Biochemist: A phenylalanine sits beside a proline in a loop of our target, a DUF3168 domain-containing protein from Hyphomicrobiales. Here is the target sequence: MASPSRELVLCARDRLLKAATITALVGNRVWYRAPENAEFPHIANFDTFGIRDDATCVTGEEITLNIHVWTRGGMDPLQDARSIAFEVGRALHGFPLALPSNQLVTLDHRGDRVFYDRDDLTGHGVVEFRAIVQSNA

The starting design is a two-helix minibinder of 66 residues: NNETVSGEDMAALARVEAQLERLLRRLLRQLRQAIAEGASRRKIDYIEFLIRRAHKMLMRVRRLMQ

The predicted pose of the binder on its target:
């Protein structure tokens, strides 16, 4: 049985690949791990951090999910990353992901940061979400 | 919203709807029990929060299915 974090990541990626506003910007370049010669722009690295948030008679987890955006080239890689980060936030915020073994209770876009990487050429966005997931049992 | 809804997506949404309805019934039962047992304010507040969020998500599912 897959963990809540793993189900969240799998379903979040699947949602982004089905969102026309996302695929218009990055095509199918939505990866758990970008390939060595990844084309830009792309979305990659679905990082999770979970805290068990049980009440005595209720089971569940609070999960922070960070999704990364990478841009390069064009006139303004930073603004490109900002645009993609905005659409990632919209595609997932409040979306009822159908988790195989768990129930998504809430999925909230918490914010995003956009900056240049240390190479000063690559735009980088980090889109943060908070999810609460309950066991179906 | 700005995405296409397929026949498979409609079936997934219907399953999520049914699951959310069952979750809400469970949470309401748990809330009544917690109140009756004199549970902590924190526990009661948390169950009420889960009910509000699950209901919000259920409304989103029903809208997507229309």
């Amino acid at each position: 049985m897959a963990s809540p974090s793993r189900e969240l990541v799998l379903c979040a990626r699947d949602r982004l690949l089905k969102a026309a506003t996302i695929t218009a910007l990055v095509g199918n370049r939505v990866w758990y791990r970008a390939p060595e010669n990844a084309e830009f722009p792309h979305i990659a690295n679905f990082d999770t951090f979970g805290i068990r948030d049980d009440a005595t008679c209720v089971t569940g987890e609070e999960i922070t999910l960070n999704i990364h955006v990478w841009t390069r080239g064009g006139m303004d890689p930073l603004q490109d990353a900002r645009s993609i980060a905005f659409e990632v936030g919209r595609a997932l915020h409040g979306f009822p992901l159908a988790l195989p073994s768990n129930q998504l209770v809430t999925l909230d876009h918490r914010g995003d940061r956009v900056f240049y990487d240390r190479d000063d050429l690559t735009g980088h966005g980090v889109v943060e979400f908070r999810a609460i997931v309950q066991s179906n049992a | 919203n700005n995405e296409t809804v397929s026949g498979e997506d409609m079936a997934a949404l219907a399953r999520v709807e049914a699951q959310l309805e069952r979750l809400l019934r469970r949470l309401l039962r748990q809330l009544r029990q917690a109140i009756a047992e004199g549970a902590s304010r924190r526990k009661i507040d948390y169950i009420e929060f889960l009910i509000r969020r699950a209901h919000k998500m259920l409304m989103r599912v029903r809208r997507l299915m229309q």

Structural biologist: Every structure and binding outcome we discuss is computed, and none is measured.

Biochemist: The first mutant changes binder Leu27 to Asp in helix 1 and Leu64 to Phe in helix 2. Is that an upgrade?

Structural biologist: The starting design has no reliable placement on the target, so neither leucine has known partners. The prediction is a downgrade. The mutant is also unplaced, so contacts cannot say why. The start remains the template, our best design so far.

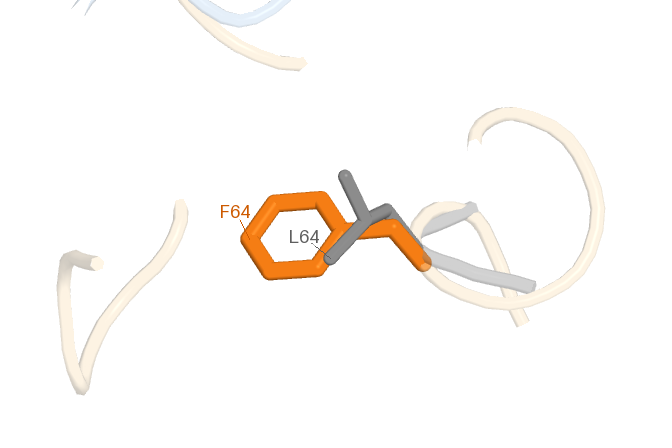
Leu64 to Phe, with the old side chain in gray overlaid on the new in orange, and no target residue, blue in other close-ups, near enough to draw. These views use one predicted model apiece and draw its polar contacts as dashes; only those that persist from model to model count as bonds in the text.

Biochemist: So if I introduce Leu64 to Ser alone, does binding go down?

Structural biologist: Yes, predicted binding drops. Serine favors helices less than leucine does, which may matter, but there is no trustworthy interface to inspect.

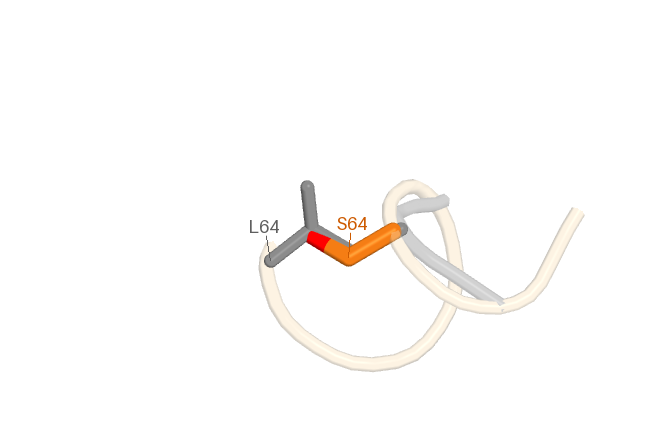
Leu64 to Ser, with the binders overlaid and no target residue near enough to draw.

Biochemist: How does Arg53 to Pro, in helix 2, compare with the template?

Structural biologist: It probably underperforms. Neither version docks convincingly, though proline lacks the backbone hydrogen a helix needs and may distort this one.

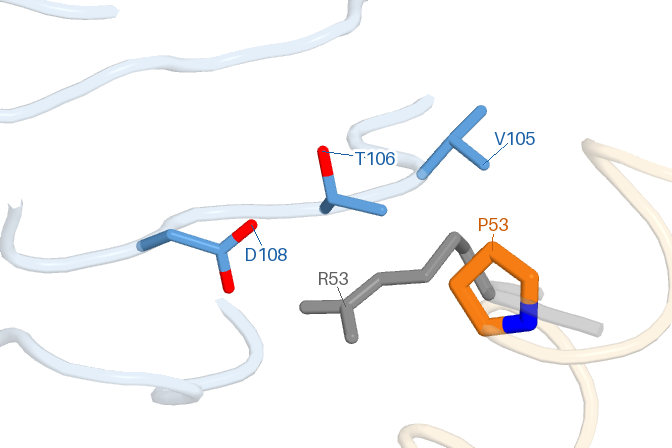
Arg53 to Pro, with target Val105, Thr106 and Asp108.

Biochemist: Is Arg60 to Gln, further along that helix, an upgrade?

Structural biologist: No, a predicted downgrade. It removes a positive charge, but without a dependable pose I cannot connect that to the target.

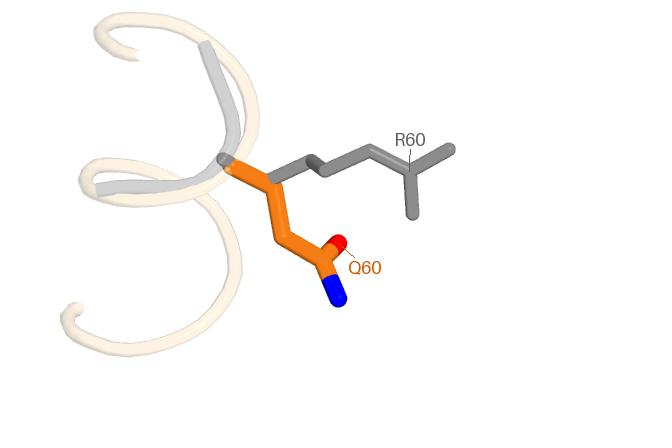
Arg60 to Gln, with the binders overlaid and no target residue in drawing range.

Biochemist: If I pair Arg60 to Gln with Asn2 to Pro, in the binder's opening loop, does binding go down?

Structural biologist: Yes, it is expected to drop. The placement stays uncertain, and so does the cause.

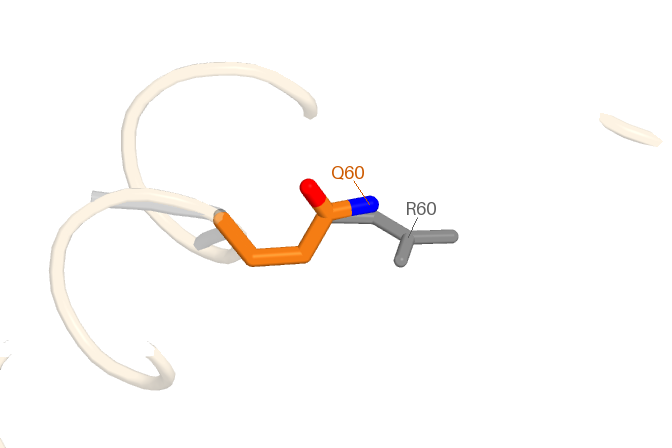
Arg60 to Gln in the double mutant, overlaid with the template, with no target residue in drawing range.

Biochemist: Evaluate Val5 to Phe, also in that loop, against the template.

Structural biologist: Val5 has no contacts I can trust. The mutant is predicted to outperform the template by a wide margin, and replaces it. The binder now has a defined pose, with Phe5 grazing target Phe95, the phenylalanine you mentioned. Pairing the aromatic rings may help, although so light a contact hardly explains so large a gain.

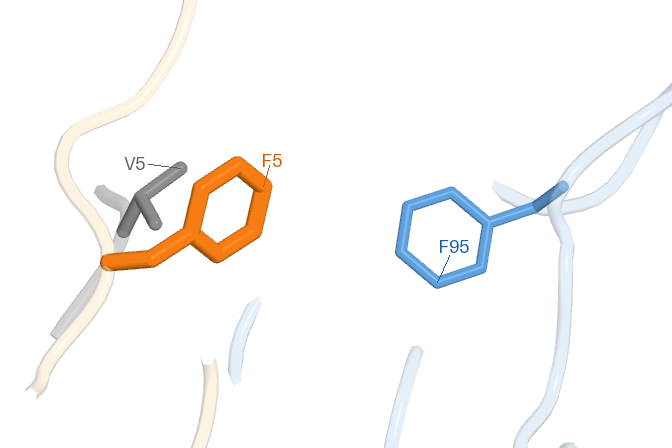
Val5 to Phe, with target Phe95.

Biochemist: With Phe5 carried forward, is Gln30 to Leu plus Ala54 to Ile an upgrade?

Structural biologist: Gln30, in helix 1, brushes target Val58, and Ala54, in helix 2, just reaches target Val105. This is a large predicted downgrade, and the defined pose disappears. Isoleucine may crowd the target strand, but either swap could be responsible.

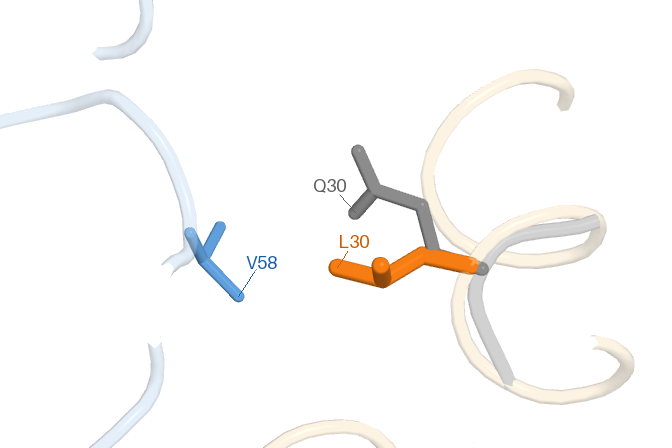
Gln30 to Leu, laid onto the template's pose, with target Val58.

Biochemist: So if I introduce Val61 to Thr, does binding go down?

Structural biologist: Val61, in helix 2, rests against target Pro96. Yes, predicted binding drops sharply, leaving no reliable pose. Threonine is about the same size but trades a methyl for a hydroxyl, which suggests that the proline ring needs a nonpolar partner here.

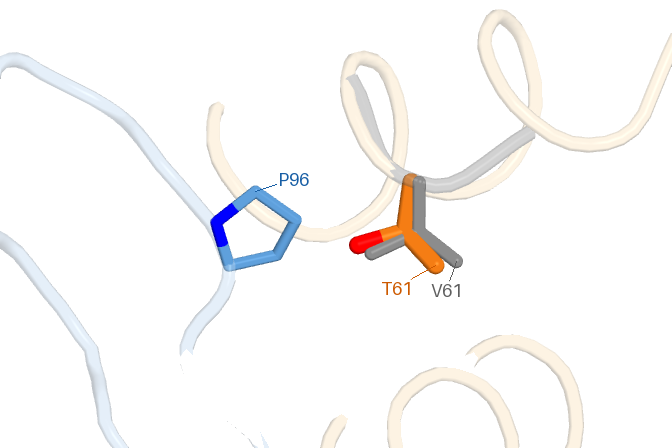
Val61 to Thr, laid onto the template's pose, with target Pro96.

Biochemist: How does Val16 to Arg compare with the template?

Structural biologist: Val16, in helix 1, lies against target Ala98. The mutant probably underperforms by a lot. Yet Arg16 contacts target Pro96, Leu97 and Ala98 and hydrogen-bonds to the Pro96 backbone, while binder Leu23 gains contact with target Gln103. Pressing a charge into this nonpolar patch may cost more than those contacts return.

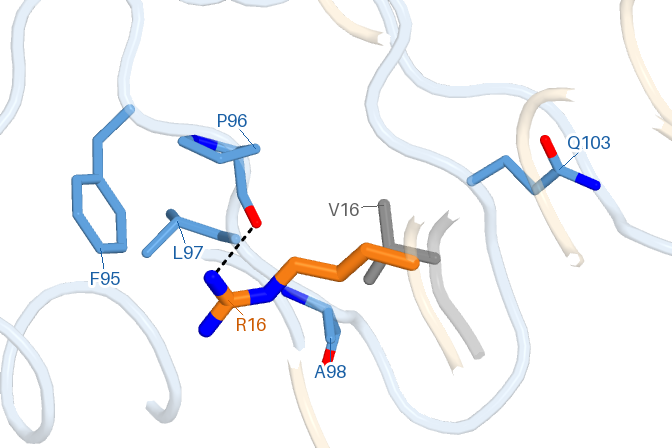
Val16 to Arg, with target Phe95, Pro96, Leu97, Ala98 and Gln103.

Biochemist: Is Arg53 to Glu with Ala54 to Ser an upgrade?

Structural biologist: Arg53 leans on target Thr106 and forms a salt bridge with target Asp108, while Ala54 skims target Val105. Yes, a predicted upgrade, and both swaps join the template. Glu53 keeps the Thr106 contact without the bridge, and Ser54 still skims Val105.

Elsewhere, binder Phe5 settles against target Phe95 and binder Leu23 against target Gln103. Binder Leu50 leaves target Ile132, and binder Arg60 loses its hydrogen bond to the backbone of target Gly94. The binder may be seating itself more favorably, but I cannot credit either swap alone.

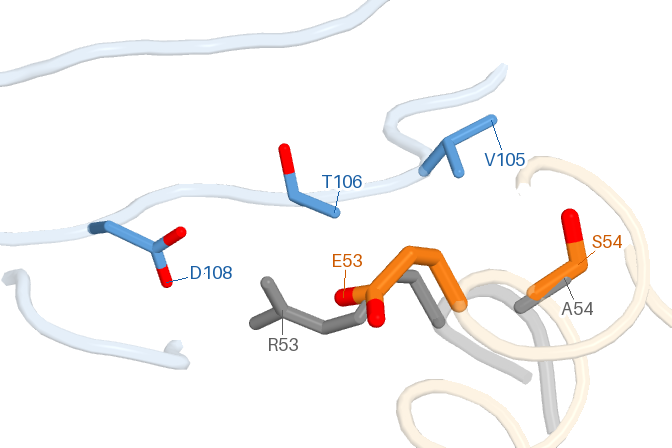
Arg53 to Glu and Ala54 to Ser, with target Val105, Thr106 and Asp108.

Biochemist: If I now introduce Gln19 to Gly, does binding go down?

Structural biologist: Gln19, in helix 1, makes glancing contact with target Leu99, Asn102, Gln103 and Asn136. No, predicted binding goes up, so Gly19 is kept. It only grazes Gln103, but neighboring binder Leu20 gains a backbone hydrogen bond to that residue. Removing the side chain plausibly lets the helix approach more closely.

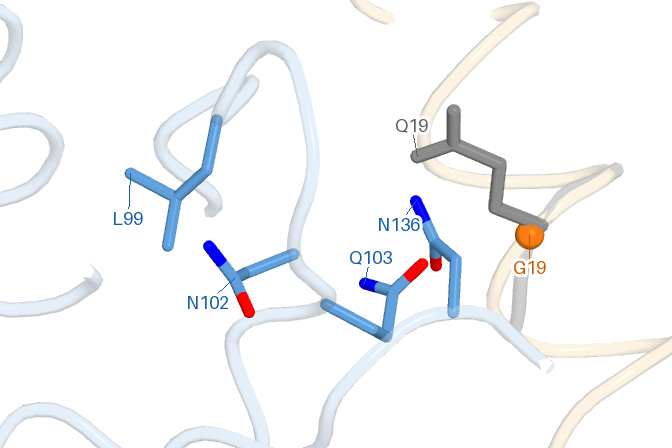
Gln19 to Gly, with target Leu99, Asn102, Gln103 and Asn136.

Biochemist: Evaluate Glu53 to Arg together with Ser54 to Thr.

Structural biologist: Glu53 touches target Thr106 and lies near the like charge of target Asp108, and Ser54 brushes target Val105. The mutant probably falls far short of the template, and it has no dependable pose. Arg53 is compatible with docking in an earlier template, so I suspect the branched threonine, though that swap is not isolated.

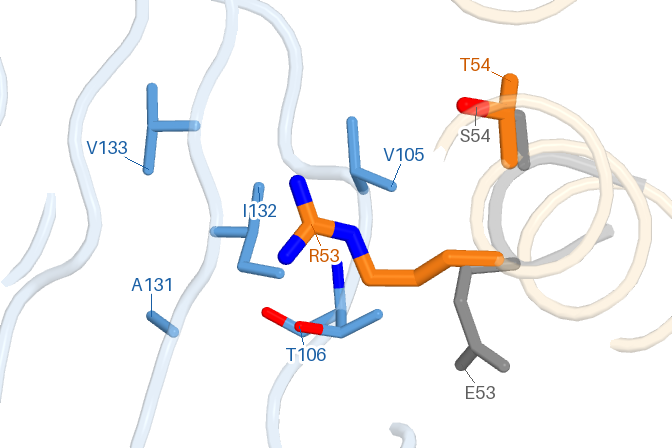
Glu53 to Arg and Ser54 to Thr, laid onto the template's pose, with target Val105, Thr106 and Ile132 among the residues drawn.

Biochemist: Is Leu20 to Ser with Ser54 to Glu an upgrade?

Structural biologist: Leu20 sits against target Gln103 and makes that backbone hydrogen bond, while Ser54 lightly meets target Val105. No, it is a severe predicted downgrade, with no settled placement. Losing leucine's bulk could hurt, as could forcing a larger, charged residue beside Val105.

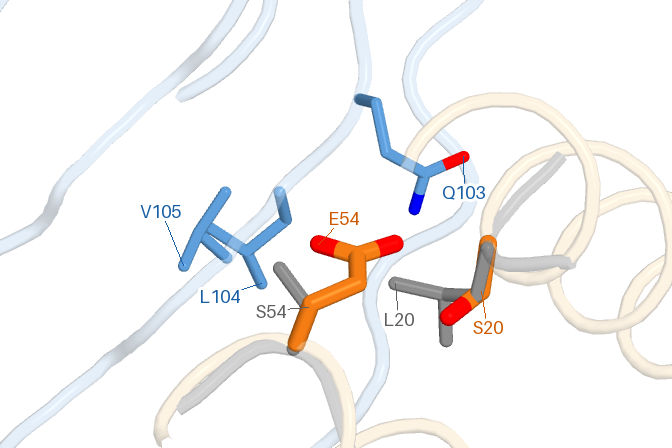
Leu20 to Ser and Ser54 to Glu, laid onto the template's pose, with target Gln103, Leu104 and Val105.

Biochemist: So if I introduce Ala12 to Gln and Leu13 to Phe, in helix 1, does binding go down?

Structural biologist: Ala12 only just reaches target Ala98, as Leu13 does target Pro96. No, computed binding goes up, and the template takes both swaps. Gln12 now rests on Ala98, and Phe13 lies against target Phe95 and Pro96. Aromatic rings suit both phenylalanine and proline, so fuller coverage of this loop is a likely reason, though the swaps share the credit.

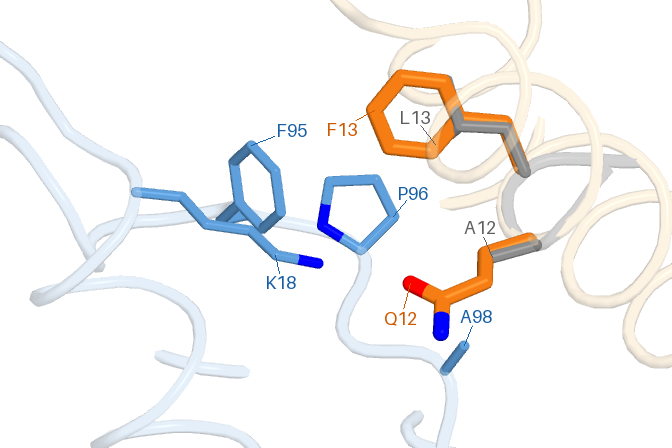
Leu13 to Phe and Ala12 to Gln, with target Lys18, Phe95, Pro96 and Ala98.

Biochemist: How does Phe13 to Asn with Val16 to Met compare?

Structural biologist: Phe13 covers target Phe95 and Pro96, and Val16 meets target Pro96 and Ala98. The mutant probably underperforms badly. Met16 keeps valine's partners and adds target Leu97, but Asn13 holds no lasting contact. Binder Phe5 also loses its packing against Phe95, and binder Met57 against target Gly94. Removing the ring may loosen the nonpolar cluster, and methionine, like arginine, may be too long for position 16.

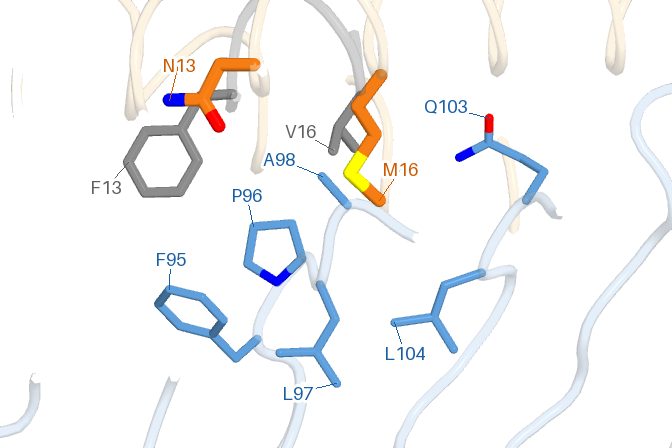
Val16 to Met and Phe13 to Asn, with target Phe95 through Ala98, Gln103 and Leu104.

Biochemist: Is Gln12 to Ala with Glu53 to Lys an upgrade?

Structural biologist: Gln12 contacts target Ala98, and Glu53 contacts target Thr106. No, the prediction is more of a sidegrade, so the template stays. Ala12 merely brushes Ala98, while Lys53 keeps Thr106 and adds a salt bridge to target Asp108. Binder Arg60 gains hydrogen bonds to the backbone of target His93 and Gly94, and binder Leu64 reaches target Phe95, but binder Arg26 loses its hydrogen bond to target Gln134. Gains and losses may cancel.

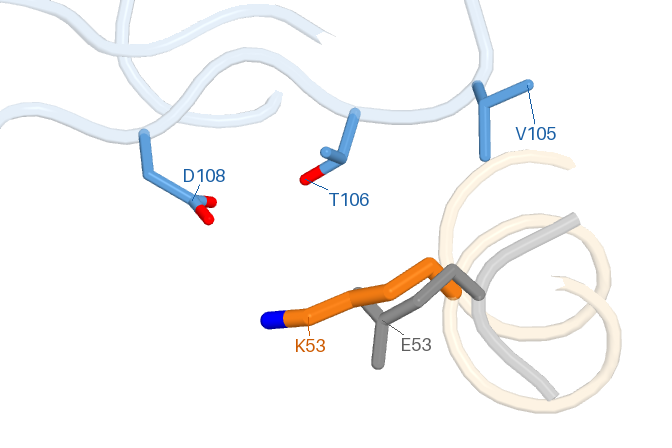
Glu53 to Lys, with target Val105, Thr106 and Asp108.

Biochemist: If I introduce Glu3 to Gln and Arg26 to Leu, does binding go down?

Structural biologist: Glu3, in the opening loop, forms a salt bridge with target Arg15. Arg26, in helix 1, hydrogen-bonds to target Gln134 and the backbone of Ser135 and Ala137, and also leans on Ala137. Yes, predicted binding drops steeply, and the pose becomes unreliable. Glutamine lacks the charge and leucine's side chain cannot hydrogen-bond, so either lost anchor could explain it.

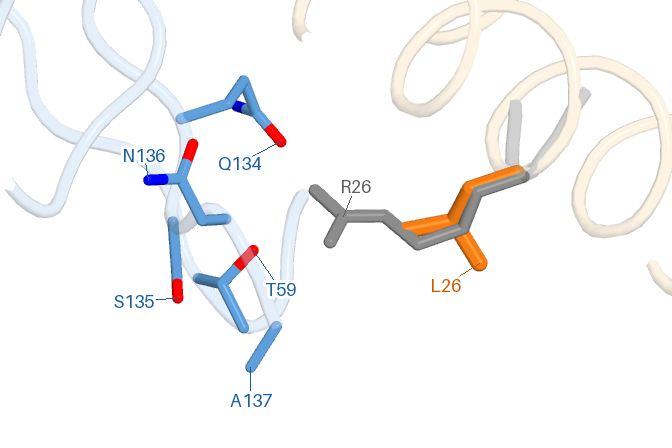
Arg26 to Leu, laid onto the template's pose, with target Thr59 and Gln134 through Ala137.

Biochemist: Which design ranks highest overall?

Structural biologist: The template carrying Phe5, Gln12, Phe13, Gly19, Glu53 and Ser54. It has a confidently modelled interface and is predicted to bind far better than the start: NNETFSGEDMAQFARVEAGLERLLRRLLRQLRQAIAEGASRRKIDYIEFLIRESHKMLMRVRRLMQ

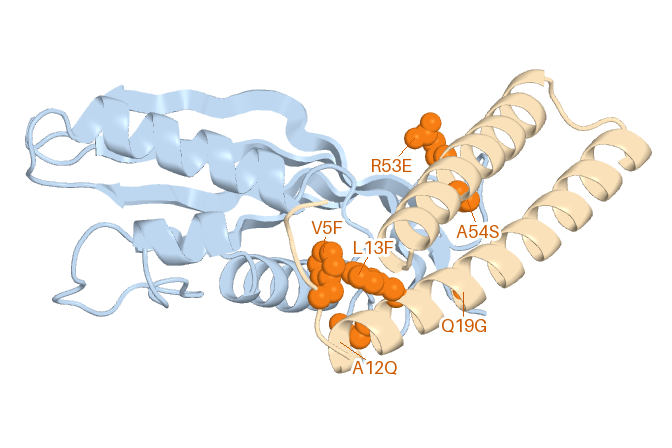
The whole final complex, with the target pale blue, the binder pale orange and side chains that differ from the start as orange spheres.

Biochemist: What does this target want from a binder?

Structural biologist: The predictions favor nonpolar cover for the target loop from Gly94 to Ala98. The binder supplies aromatic rings at positions 5 and 13, compact valines at 16 and 61, and Met57 and Leu64 alongside. Near target Gln103, they favor glycine at binder position 19, with Leu20 and Leu23 providing packing. Binder Tyr46 and Phe49 extend the interface to target Thr56 and Ile132.

Around that, the favored design uses charged side chains: binder Glu3 and Asp9 pair with target Arg15 and Lys18, binder Arg15 bonds to the backbone of target Leu99, and binder Arg26 holds the target's tail. Binder position 53 can accept either charge, so a salt bridge there seems optional.

In the binder, the predictions argue against proline at 53, threonine at 61 and arginine at 16. From paired swaps, and so less certainly, they also discourage anything larger than serine at 54, small polar residues at 13 or 20, methionine at 16, and giving up Glu3 and Arg26 together.